Interviewer: The target is a bacterial cupin type-2 domain-containing protein, with this sequence: MAKVQVFHFTSNNGVPNNSALPVVVIEGAFSGVGADDICSRLEENGWTGTWTWSVFSYHHYHPNAHEALAVSAGAATLVLGGPGGKAVEVKAGDCLILPAGTGHKLEDDHGGFQVCGAYPPGLDQLETRRIEDGVADSVDRIARVPLPKTDPTTGGTGPLTERWSS

The starting minibinder is: QIEKIYKELKKKFKKVFLKASGRVVKKDDLEEAEEIIDEFFEEYKDSGDEEEFREDLEELMHKLAREFKSRN

Folding the sequences together gives this model.
Amino acid sequence: MAKVQVFHFTSNNGVPNNSALPVVVIEGAFSGVGADDICSRLEENGWTGTWTWSVFSYHHYHPNAHEALAVSAGAATLVLGGPGGKAVEVKAGDCLILPAGTGHKLEDDHGGFQVCGAYPPGLDQLETRRIEDGVADSVDRIARVPLPKTDPTTGGTGPLTERWSS
Amino acid sequence: QIEKIYKELKKKFKKVFLKASGRVVKKDDLEEAEEIIDEFFEEYKDSGDEEEFREDLEELMHKLAREFKSRN
Repeated sequence: MAKVQVFHFTSNNGVPNNSALPVVVIEGAFSGVGADDICSRLEENGWTGTWTWSVFSYHHYHPNAHEALAVSAGAATLVLGGPGGKAVEVKAGDCLILPAGTGHKLEDDHGGFQVCGAYPPGLDQLETRRIEDGVADSVDRIARVPLPKTDPTTGGTGPLTERWSS
Repeated sequence: QIEKIYKELKKKFKKVFLKASGRVVKKDDLEEAEEIIDEFFEEYKDSGDEEEFREDLEELMHKLAREFKSRN
């Protein structure tokens, strides 16, 4: 049975975060599933543009897209919400959904850490911002990113759609 | 320290690249990707900004991993 955590962030030290939507972490959503199958499931569930890689080792955020990160191998400590934010332990099988604007960074790779990333449909080009880029017009752009129609782990309603809709 | 960052990240790239393909990785694809990484290092090794170099190289490596995955 999957455990669900939510984390709320406000603007922080050069990272806008998302004041309307929480980060949702679904523990064990893809337990025992390898990277290729995770990417296929994300696509089937309406989350597109899949890739398999890691999380950057510096604080960054995406002002134009919500992001699903499904851990496909290993484990790591991630910092969410920008400098001084929330340290979260993640492991293979977990799925994190970061609303647009959410700061994130790889803090420690505990061995073999790998994630599959995906986005709701309609994204042309993912934009990555660093702290030194500033927060300029990001708040308005973040607010205009459409809500996803589906939960990346279920393909319909699920932990994400329950937390991001009312 | 830029050279140290380059060597560290290139080693990580090879490991993640081979694992991400999930099956037999084409030798030419890895060699091509590493060549691009090496050219990036040669172009920017004297930039003097270690933090920016690391950030730019990590983004390049992610882009390469994604581009070569799409060739399958």

Designer: All structures and binding effects discussed here are computed, not measured.

Interviewer: What happens with Lys12Leu in the binder's first helix and Asp56Phe in its third?

Designer: Predicted binding is sharply reduced, and the binder cannot be placed reliably. Lys12 only grazes target Ser54, Leu106 and Asp109, whereas Asp56 forms a salt bridge with target Arg130. Phenylalanine cannot pair with that positive charge, a plausible cost, though either substitution could be responsible.

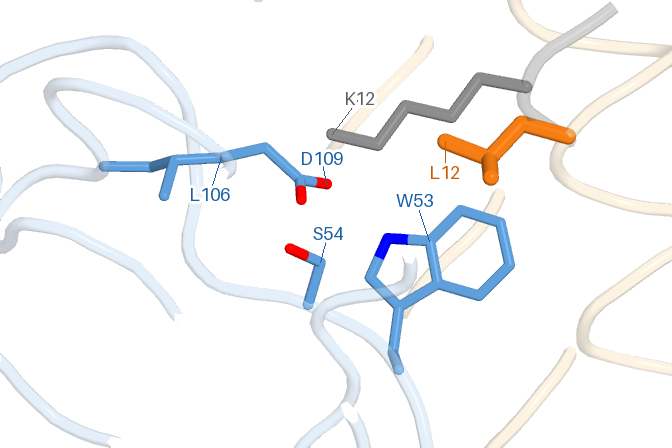
Lys12Leu near target Trp53, Ser54, Leu106 and Asp109, with the old side chain gray, the new one orange and target residues blue. The close-ups each come from a single predicted structure, whose polar contacts are dashed; the text follows the consensus of the predictions, so the two can differ.

Interviewer: How about Lys19Asn in helix 1 with Glu55Leu in helix 3?

Designer: This variant is predicted to bind worse. Lys19 brushes target Ala73, Gly112 and Gln114, while Glu55 lies against target Tyr58 and pairs with Arg130. Both substitutions remove a charge, but the resulting pose is too uncertain to show which matters.

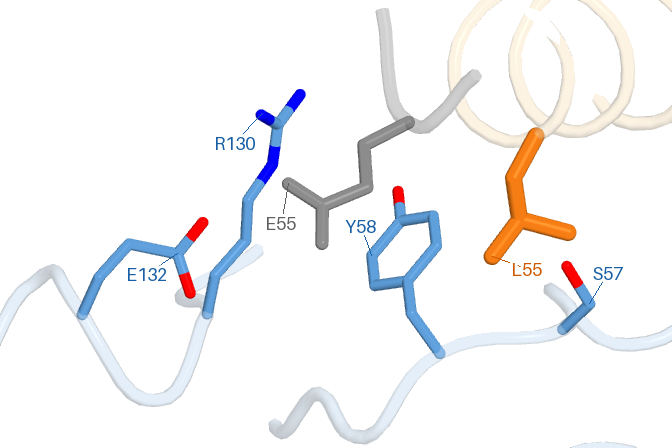
Glu55Leu, overlaid on the earlier pose, with target Ser57, Tyr58, Arg130 and Glu132.

Interviewer: And Phe13Ile in helix 1, with Glu59Val and Arg66Trp in helix 3?

Designer: The modelled interface deteriorates badly, leaving no dependable arrangement. Originally, Phe13 rests against target Trp53 and Arg66 against target Trp51. Glu59 hydrogen-bonds to target Tyr58 and forms a salt bridge with Arg130. Valine can do neither, and the other substitutions may also disturb the fit around the target's tryptophans.

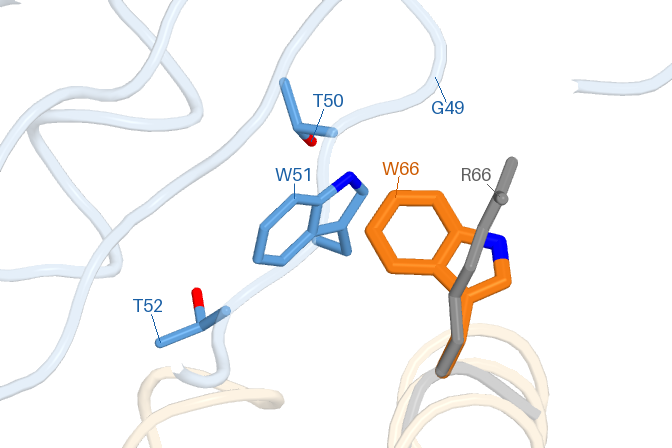
Arg66Trp, overlaid on the earlier pose, with target Gly49, Thr50, Trp51 and Thr52.

Interviewer: What do Phe13Arg and Glu59Trp do together?

Designer: They reduce predicted binding. The new contacts are uncertain, but the binder trades a nonpolar ring beside target Trp53 for a charge, and an acid beside target Arg130 for a bulky ring. Either could be a mismatch.

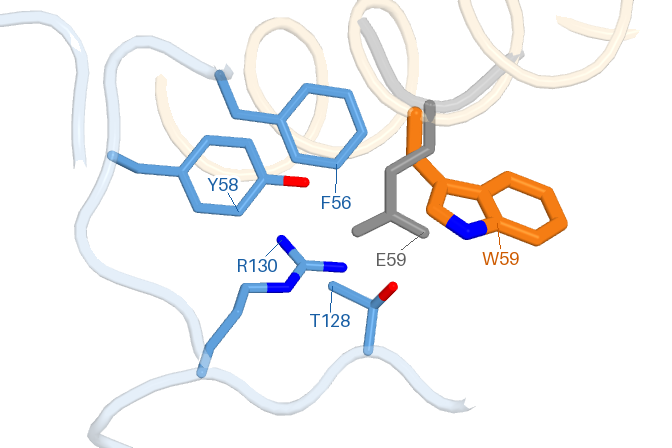
Glu59Trp with target Phe56, Tyr58, Thr128 and Arg130.

Interviewer: What about Phe13Tyr, Glu52Asp and Glu55Phe?

Designer: Predicted binding is reduced, with no trustworthy placement. Tyrosine adds a hydroxyl to the ring beside target Trp53, and aspartate shortens a helix 3 side chain that scarcely reaches target Arg130. Glu55Phe is the most drastic change, removing a partner for that arginine, but its effect is not isolated.

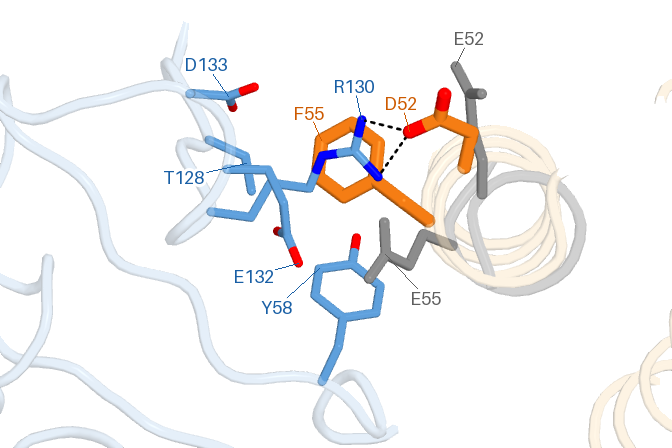
Glu55Phe and Glu52Asp with target Tyr58, Arg130 and Glu132.

Interviewer: What does Ala20Gly do by itself in helix 1?

Designer: Predicted binding is essentially unchanged, so the starting design remains the current lead. Alanine sits against target Thr52, whereas glycine only skims target Asp36 and Gln114. Binder Lys69 also exchanges its hydrogen bond to target Thr52 for contact with Cys39. The alanine's methyl group seems dispensable here.

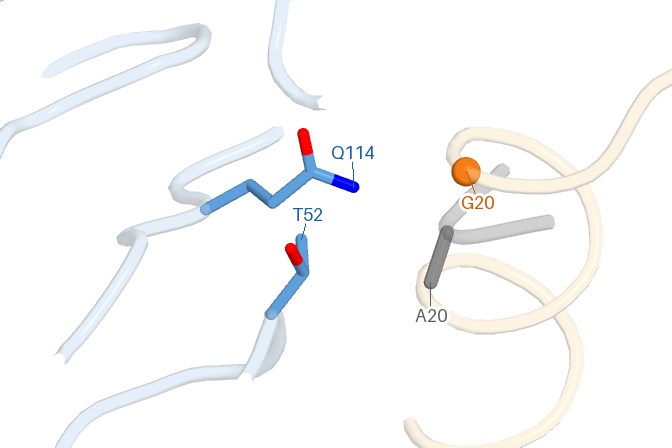
Ala20Gly with target Thr52 and Gln114.

Interviewer: And Ala65Asn alone, in helix 3?

Designer: It is predicted to bind about as well as the current lead and is not kept. Asparagine retains alanine's contact with target Trp53 and adds a hydrogen bond to the backbone of target Thr52. The cost of taking its amide out of water may offset that bond.

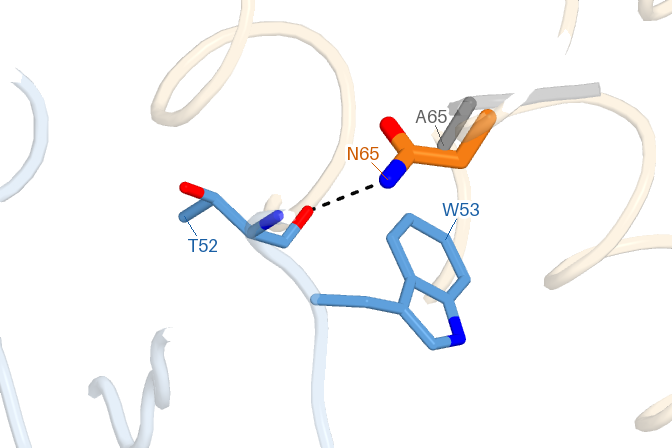
Ala65Asn with target Thr52 and Trp53.

Interviewer: How does the variant with Ala20Leu, Glu58Ile and Arg66Met fare?

Designer: It is predicted to bind far worse, and its position is unresolved. Glu58, in helix 3, lies against target Phe56 and Tyr58 and hydrogen-bonds to the backbone and side chain of Ser57. Isoleucine's side chain cannot make those bonds. Extra bulk near target Thr52, or losing the arginine beside target Trp51, could also contribute.

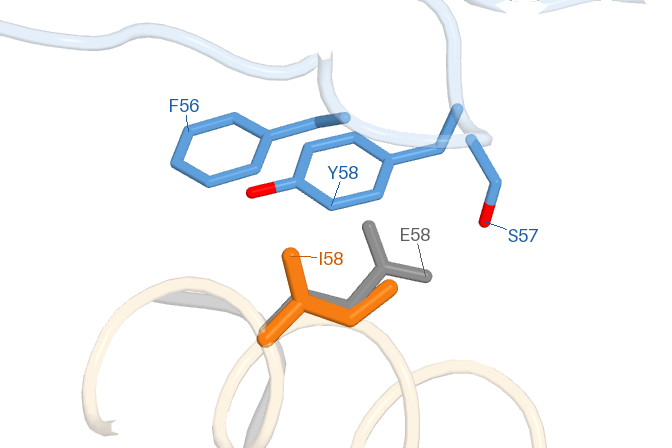
Glu58Ile, overlaid on the earlier pose, with target Phe56, Ser57 and Tyr58.

Interviewer: What about Arg66Pro?

Designer: Predicted binding falls steeply, and no reliable complex emerges. Proline lacks the long side chain that reaches target Trp51, and also the backbone hydrogen that helps hold a helix together. It may therefore distort helix 3 as well as remove a contact.

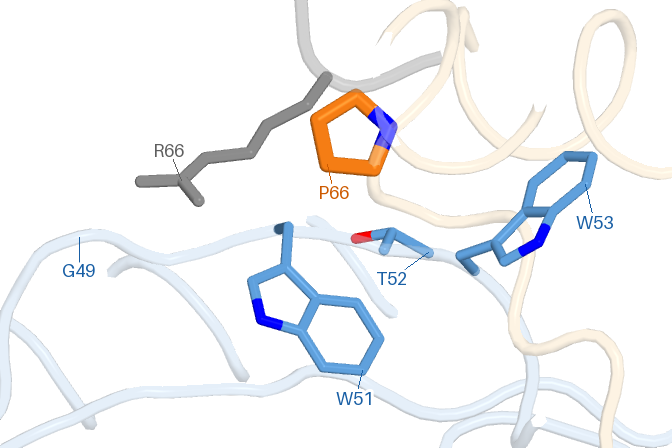
Arg66Pro, overlaid on the earlier pose, with target Gly49, Trp51, Thr52 and Trp53.

Interviewer: And Arg54Met with Glu59Val, both in helix 3?

Designer: The modelled interface deteriorates greatly, with no clear placement. Arg54 only just reaches target Ser57, so losing Glu59's polar interactions with target Tyr58 and Arg130 seems the likelier cause. Every variant replacing Glu59 so far fares worse, although each carries other substitutions.

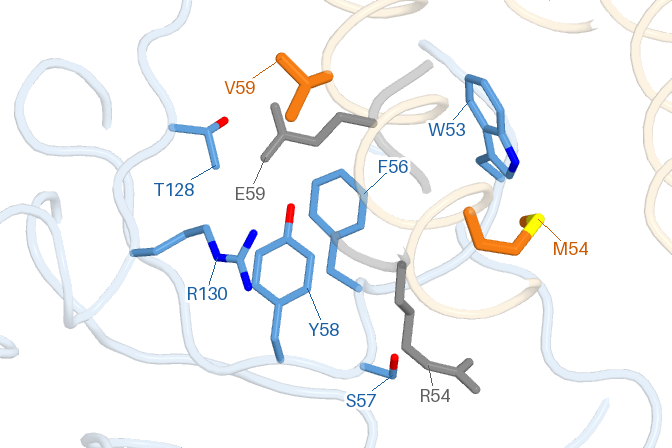
Glu59Val and Arg54Met with target Phe56, Ser57, Tyr58 and Arg130.

Interviewer: What comes of Glu58Met with Ala65Tyr?

Designer: Binding is predicted to be worse, and the new contacts cannot be read with confidence. Methionine is a poor substitute for a carboxylate accepting hydrogen bonds from target Ser57. Tyrosine, much larger than alanine, might crowd target Trp53.

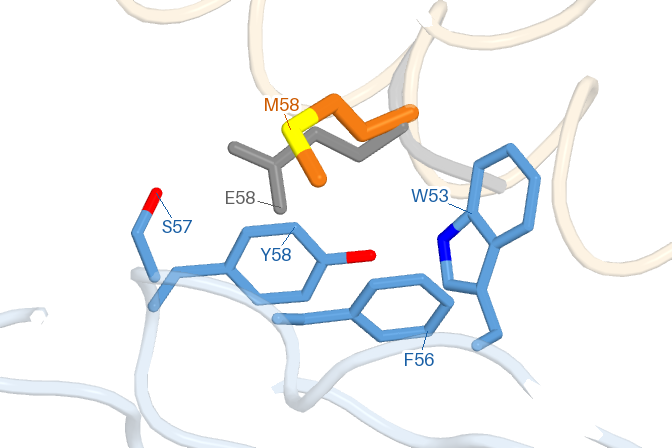
Glu58Met with target Trp53, Phe56, Ser57 and Tyr58.

Interviewer: How about Asp28Glu in helix 2, with Glu52Lys and His62Phe in helix 3?

Designer: Predicted binding is improved, and this becomes the current lead. Phe62 nestles against target Trp51, Trp53 and Phe56, as histidine does, and its less polar ring plausibly suits that aromatic cluster better. Binder position 28 has no persistent target contact either way, and Lys52 puts a positive charge near target Arg130. That makes His62Phe the likeliest contributor, though it is not isolated.

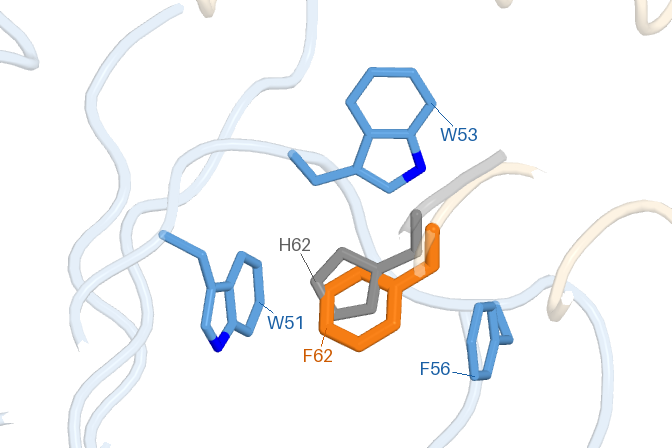
His62Phe with target Trp51, Trp53 and Phe56.

Interviewer: On that background, what do Val16Phe in helix 1 and Asp56Trp do?

Designer: The variant is predicted to bind worse. Phe16 keeps valine's contact with target Trp53 and also reaches Thr52 and Gln114, while binder Lys52 gains a salt bridge to target Glu132. However, Trp56 gives up the salt bridge to target Arg130, and binder Glu55 no longer rests against that arginine. These losses may outweigh the gains.

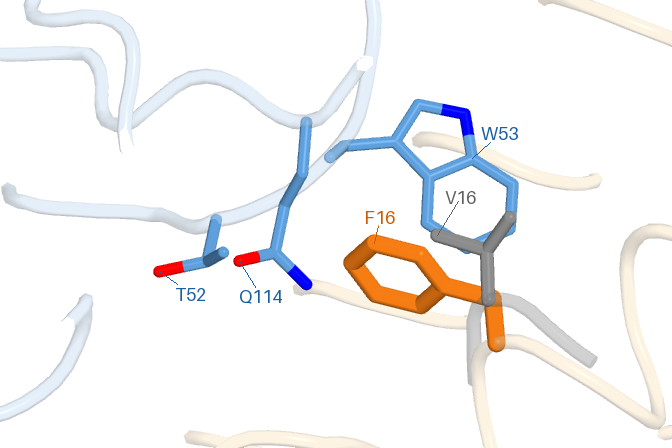
Val16Phe with target Thr52, Trp53 and Gln114.

Interviewer: And Ala20Val alone?

Designer: The modelled interface improves, so valine joins the current lead. The contacts do not explain why: here alanine grazes target Thr52, Trp53 and Gln114, while valine grazes only Gln114. A little more nonpolar bulk may help.

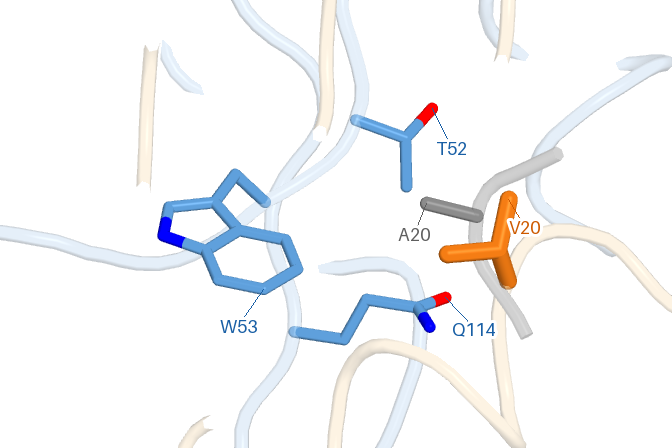
Ala20Val with target Thr52, Trp53 and Gln114.

Interviewer: What happens when Glu55Met is combined with Ala65Asn?

Designer: Predicted binding improves, and both are carried forward. Met55 stays against target Tyr58 and Arg130, losing the salt bridge but also the like-charge encounter with target Glu132. Binder Glu51 no longer sits close to that acid either, and binder Glu58 loses its packing against target Ser57. Asn65 again hydrogen-bonds to the backbone of target Thr52. Since Ala65Asn alone is neutral in the starting design, the gain could reflect Met55, the changed background or the combination.

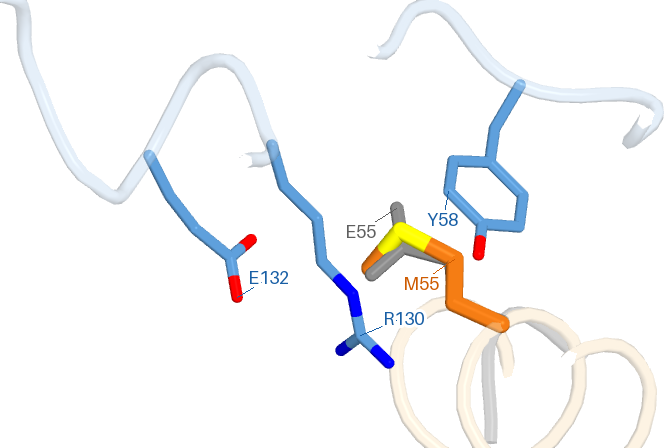
Glu55Met with target Tyr58, Arg130 and Glu132.

Interviewer: What about Glu58Trp, Glu59Trp and Asn65Leu?

Designer: Predicted binding is reduced, and the binder adopts a different pose. Trp58 now meets target Gly49, Thr50 and Trp51, Trp59 meets target Tyr119 and the stretch from Leu123 to Leu126, and Leu65 has no consistent partner. The former side chains' bonds to target Thr52, Ser57, Tyr58 and Arg130 are gone, suggesting that they help set the binder's orientation.

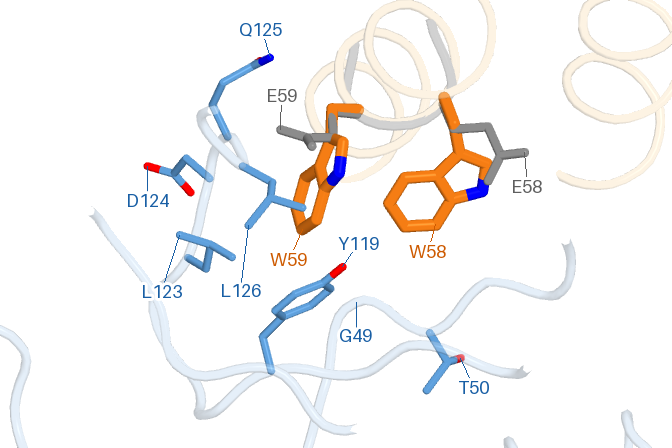
Glu59Trp and Glu58Trp, with the old binder overlaid on the new pose, near target Gly49, Thr50, Tyr119 and Leu123 to Leu126.

Interviewer: And Ser21Asn in helix 1 with Met55Glu?

Designer: This variant is predicted to bind better and becomes the current lead. The restored Glu55 regains its salt bridge with target Arg130, along with its proximity to target Glu132. Neither residue at binder position 21 makes lasting target contact. Swapping glutamate and methionine accompanies a gain in both directions, each time with another substitution, so the contacts do not settle the cause.

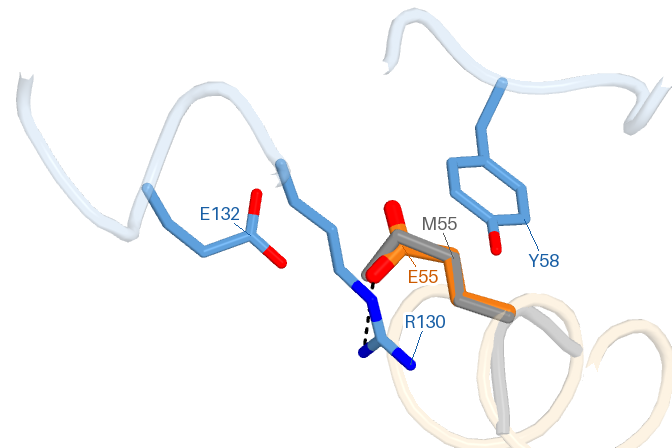
Met55Glu with target Tyr58, Arg130 and Glu132.

Interviewer: What does Asn65Val do alone?

Designer: It greatly reduces predicted binding. Valine still touches target Trp53 but loses the hydrogen bond to the backbone of Thr52. Binder Phe17, Val20 and Glu59 lose their packing against target Trp53, Gln114 and Tyr58, respectively, while binder Phe62 reaches target Leu126 and binder Lys69 hydrogen-bonds to target Thr50. Alanine also lacks asparagine's bond yet is tolerated earlier, so valine's branched shape may be disturbing the fit.

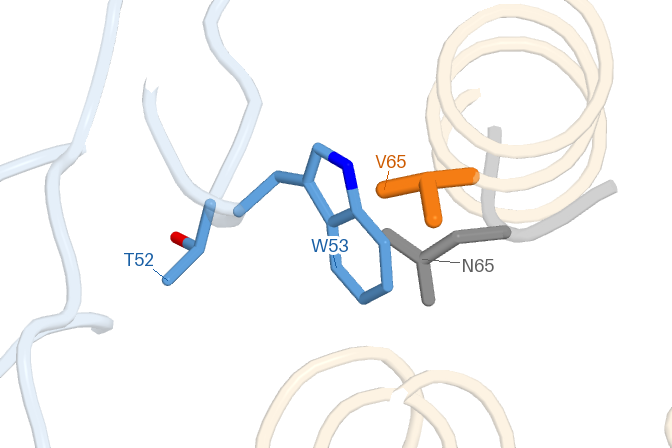
Asn65Val with target Thr52 and Trp53.

Interviewer: How do Lys52Trp and Phe62Trp fare together?

Designer: The modelled interface deteriorates severely. Trp52 removes the positive charge near target Arg130 and leans on target Glu132. Trp62 keeps contact with target Trp51, Trp53 and Phe56 and adds Leu126. Yet binder Glu55 loses its salt bridge to target Arg130. Since the Met55 variant does well without that bridge, the bulk of either tryptophan may be the greater problem.

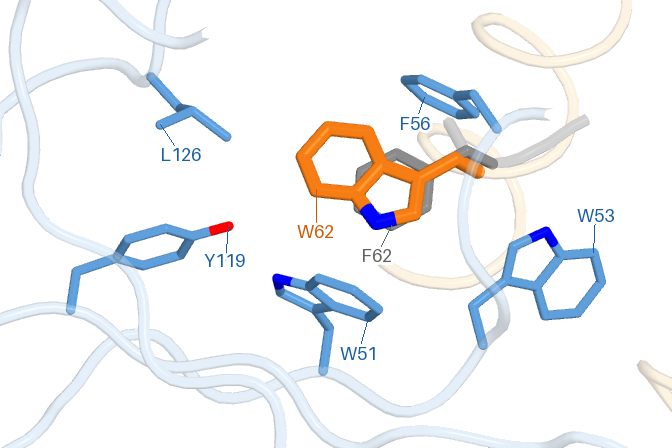
Phe62Trp with target Trp51, Trp53, Phe56, Tyr119 and Leu126.

Interviewer: Which design comes out best overall?

Designer: The current lead, which carries Ala20Val, Ser21Asn, Asp28Glu, Glu52Lys, His62Phe and Ala65Asn. It is predicted to bind far better than the starting design, and its interface is modelled with confidence.

Its sequence is: QIEKIYKELKKKFKKVFLKVNGRVVKKEDLEEAEEIIDEFFEEYKDSGDEEKFREDLEELMFKLNREFKSRN

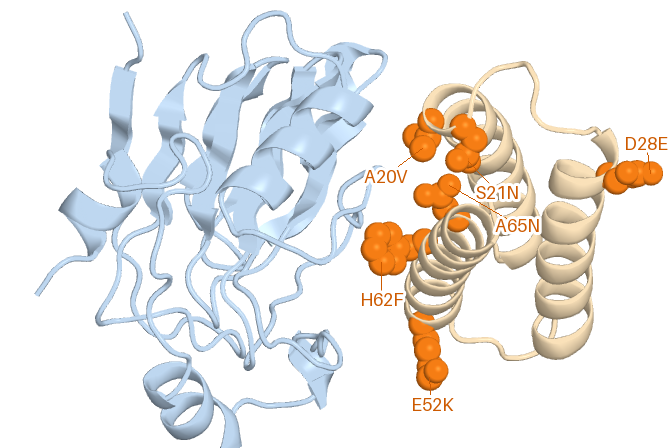
The whole final complex, with the target pale blue, the binder pale orange and side chains that differ from the start as orange spheres.

Interviewer: What does this target want from a binder?

Designer: The predictions favor nonpolar cover for the target's loop residues Trp51, Trp53 and Phe56. Binder Phe62 meets that whole cluster, with Phe13, Val16, Phe17 and Val20 gathered around target Trp53 and the long side chain of binder Arg66 against target Trp51. Of these choices, only Val20 is an improvement shown in isolation. At binder position 65, asparagine can bond to the backbone of target Thr52, and alanine is tolerated.

Beside that patch, the predictions favor acids on helix 3: Glu58 for target Ser57, Glu59 for target Tyr58 and Arg130, and Asp56 for that same arginine, although this evidence comes from combined substitutions. Binder position 55 accommodates glutamate or methionine. In the binder, the predictions argue against proline at 66 and valine at 65 and, less directly, against hydrophobic replacements at 56, 58 and 59 or tryptophans at both 52 and 62.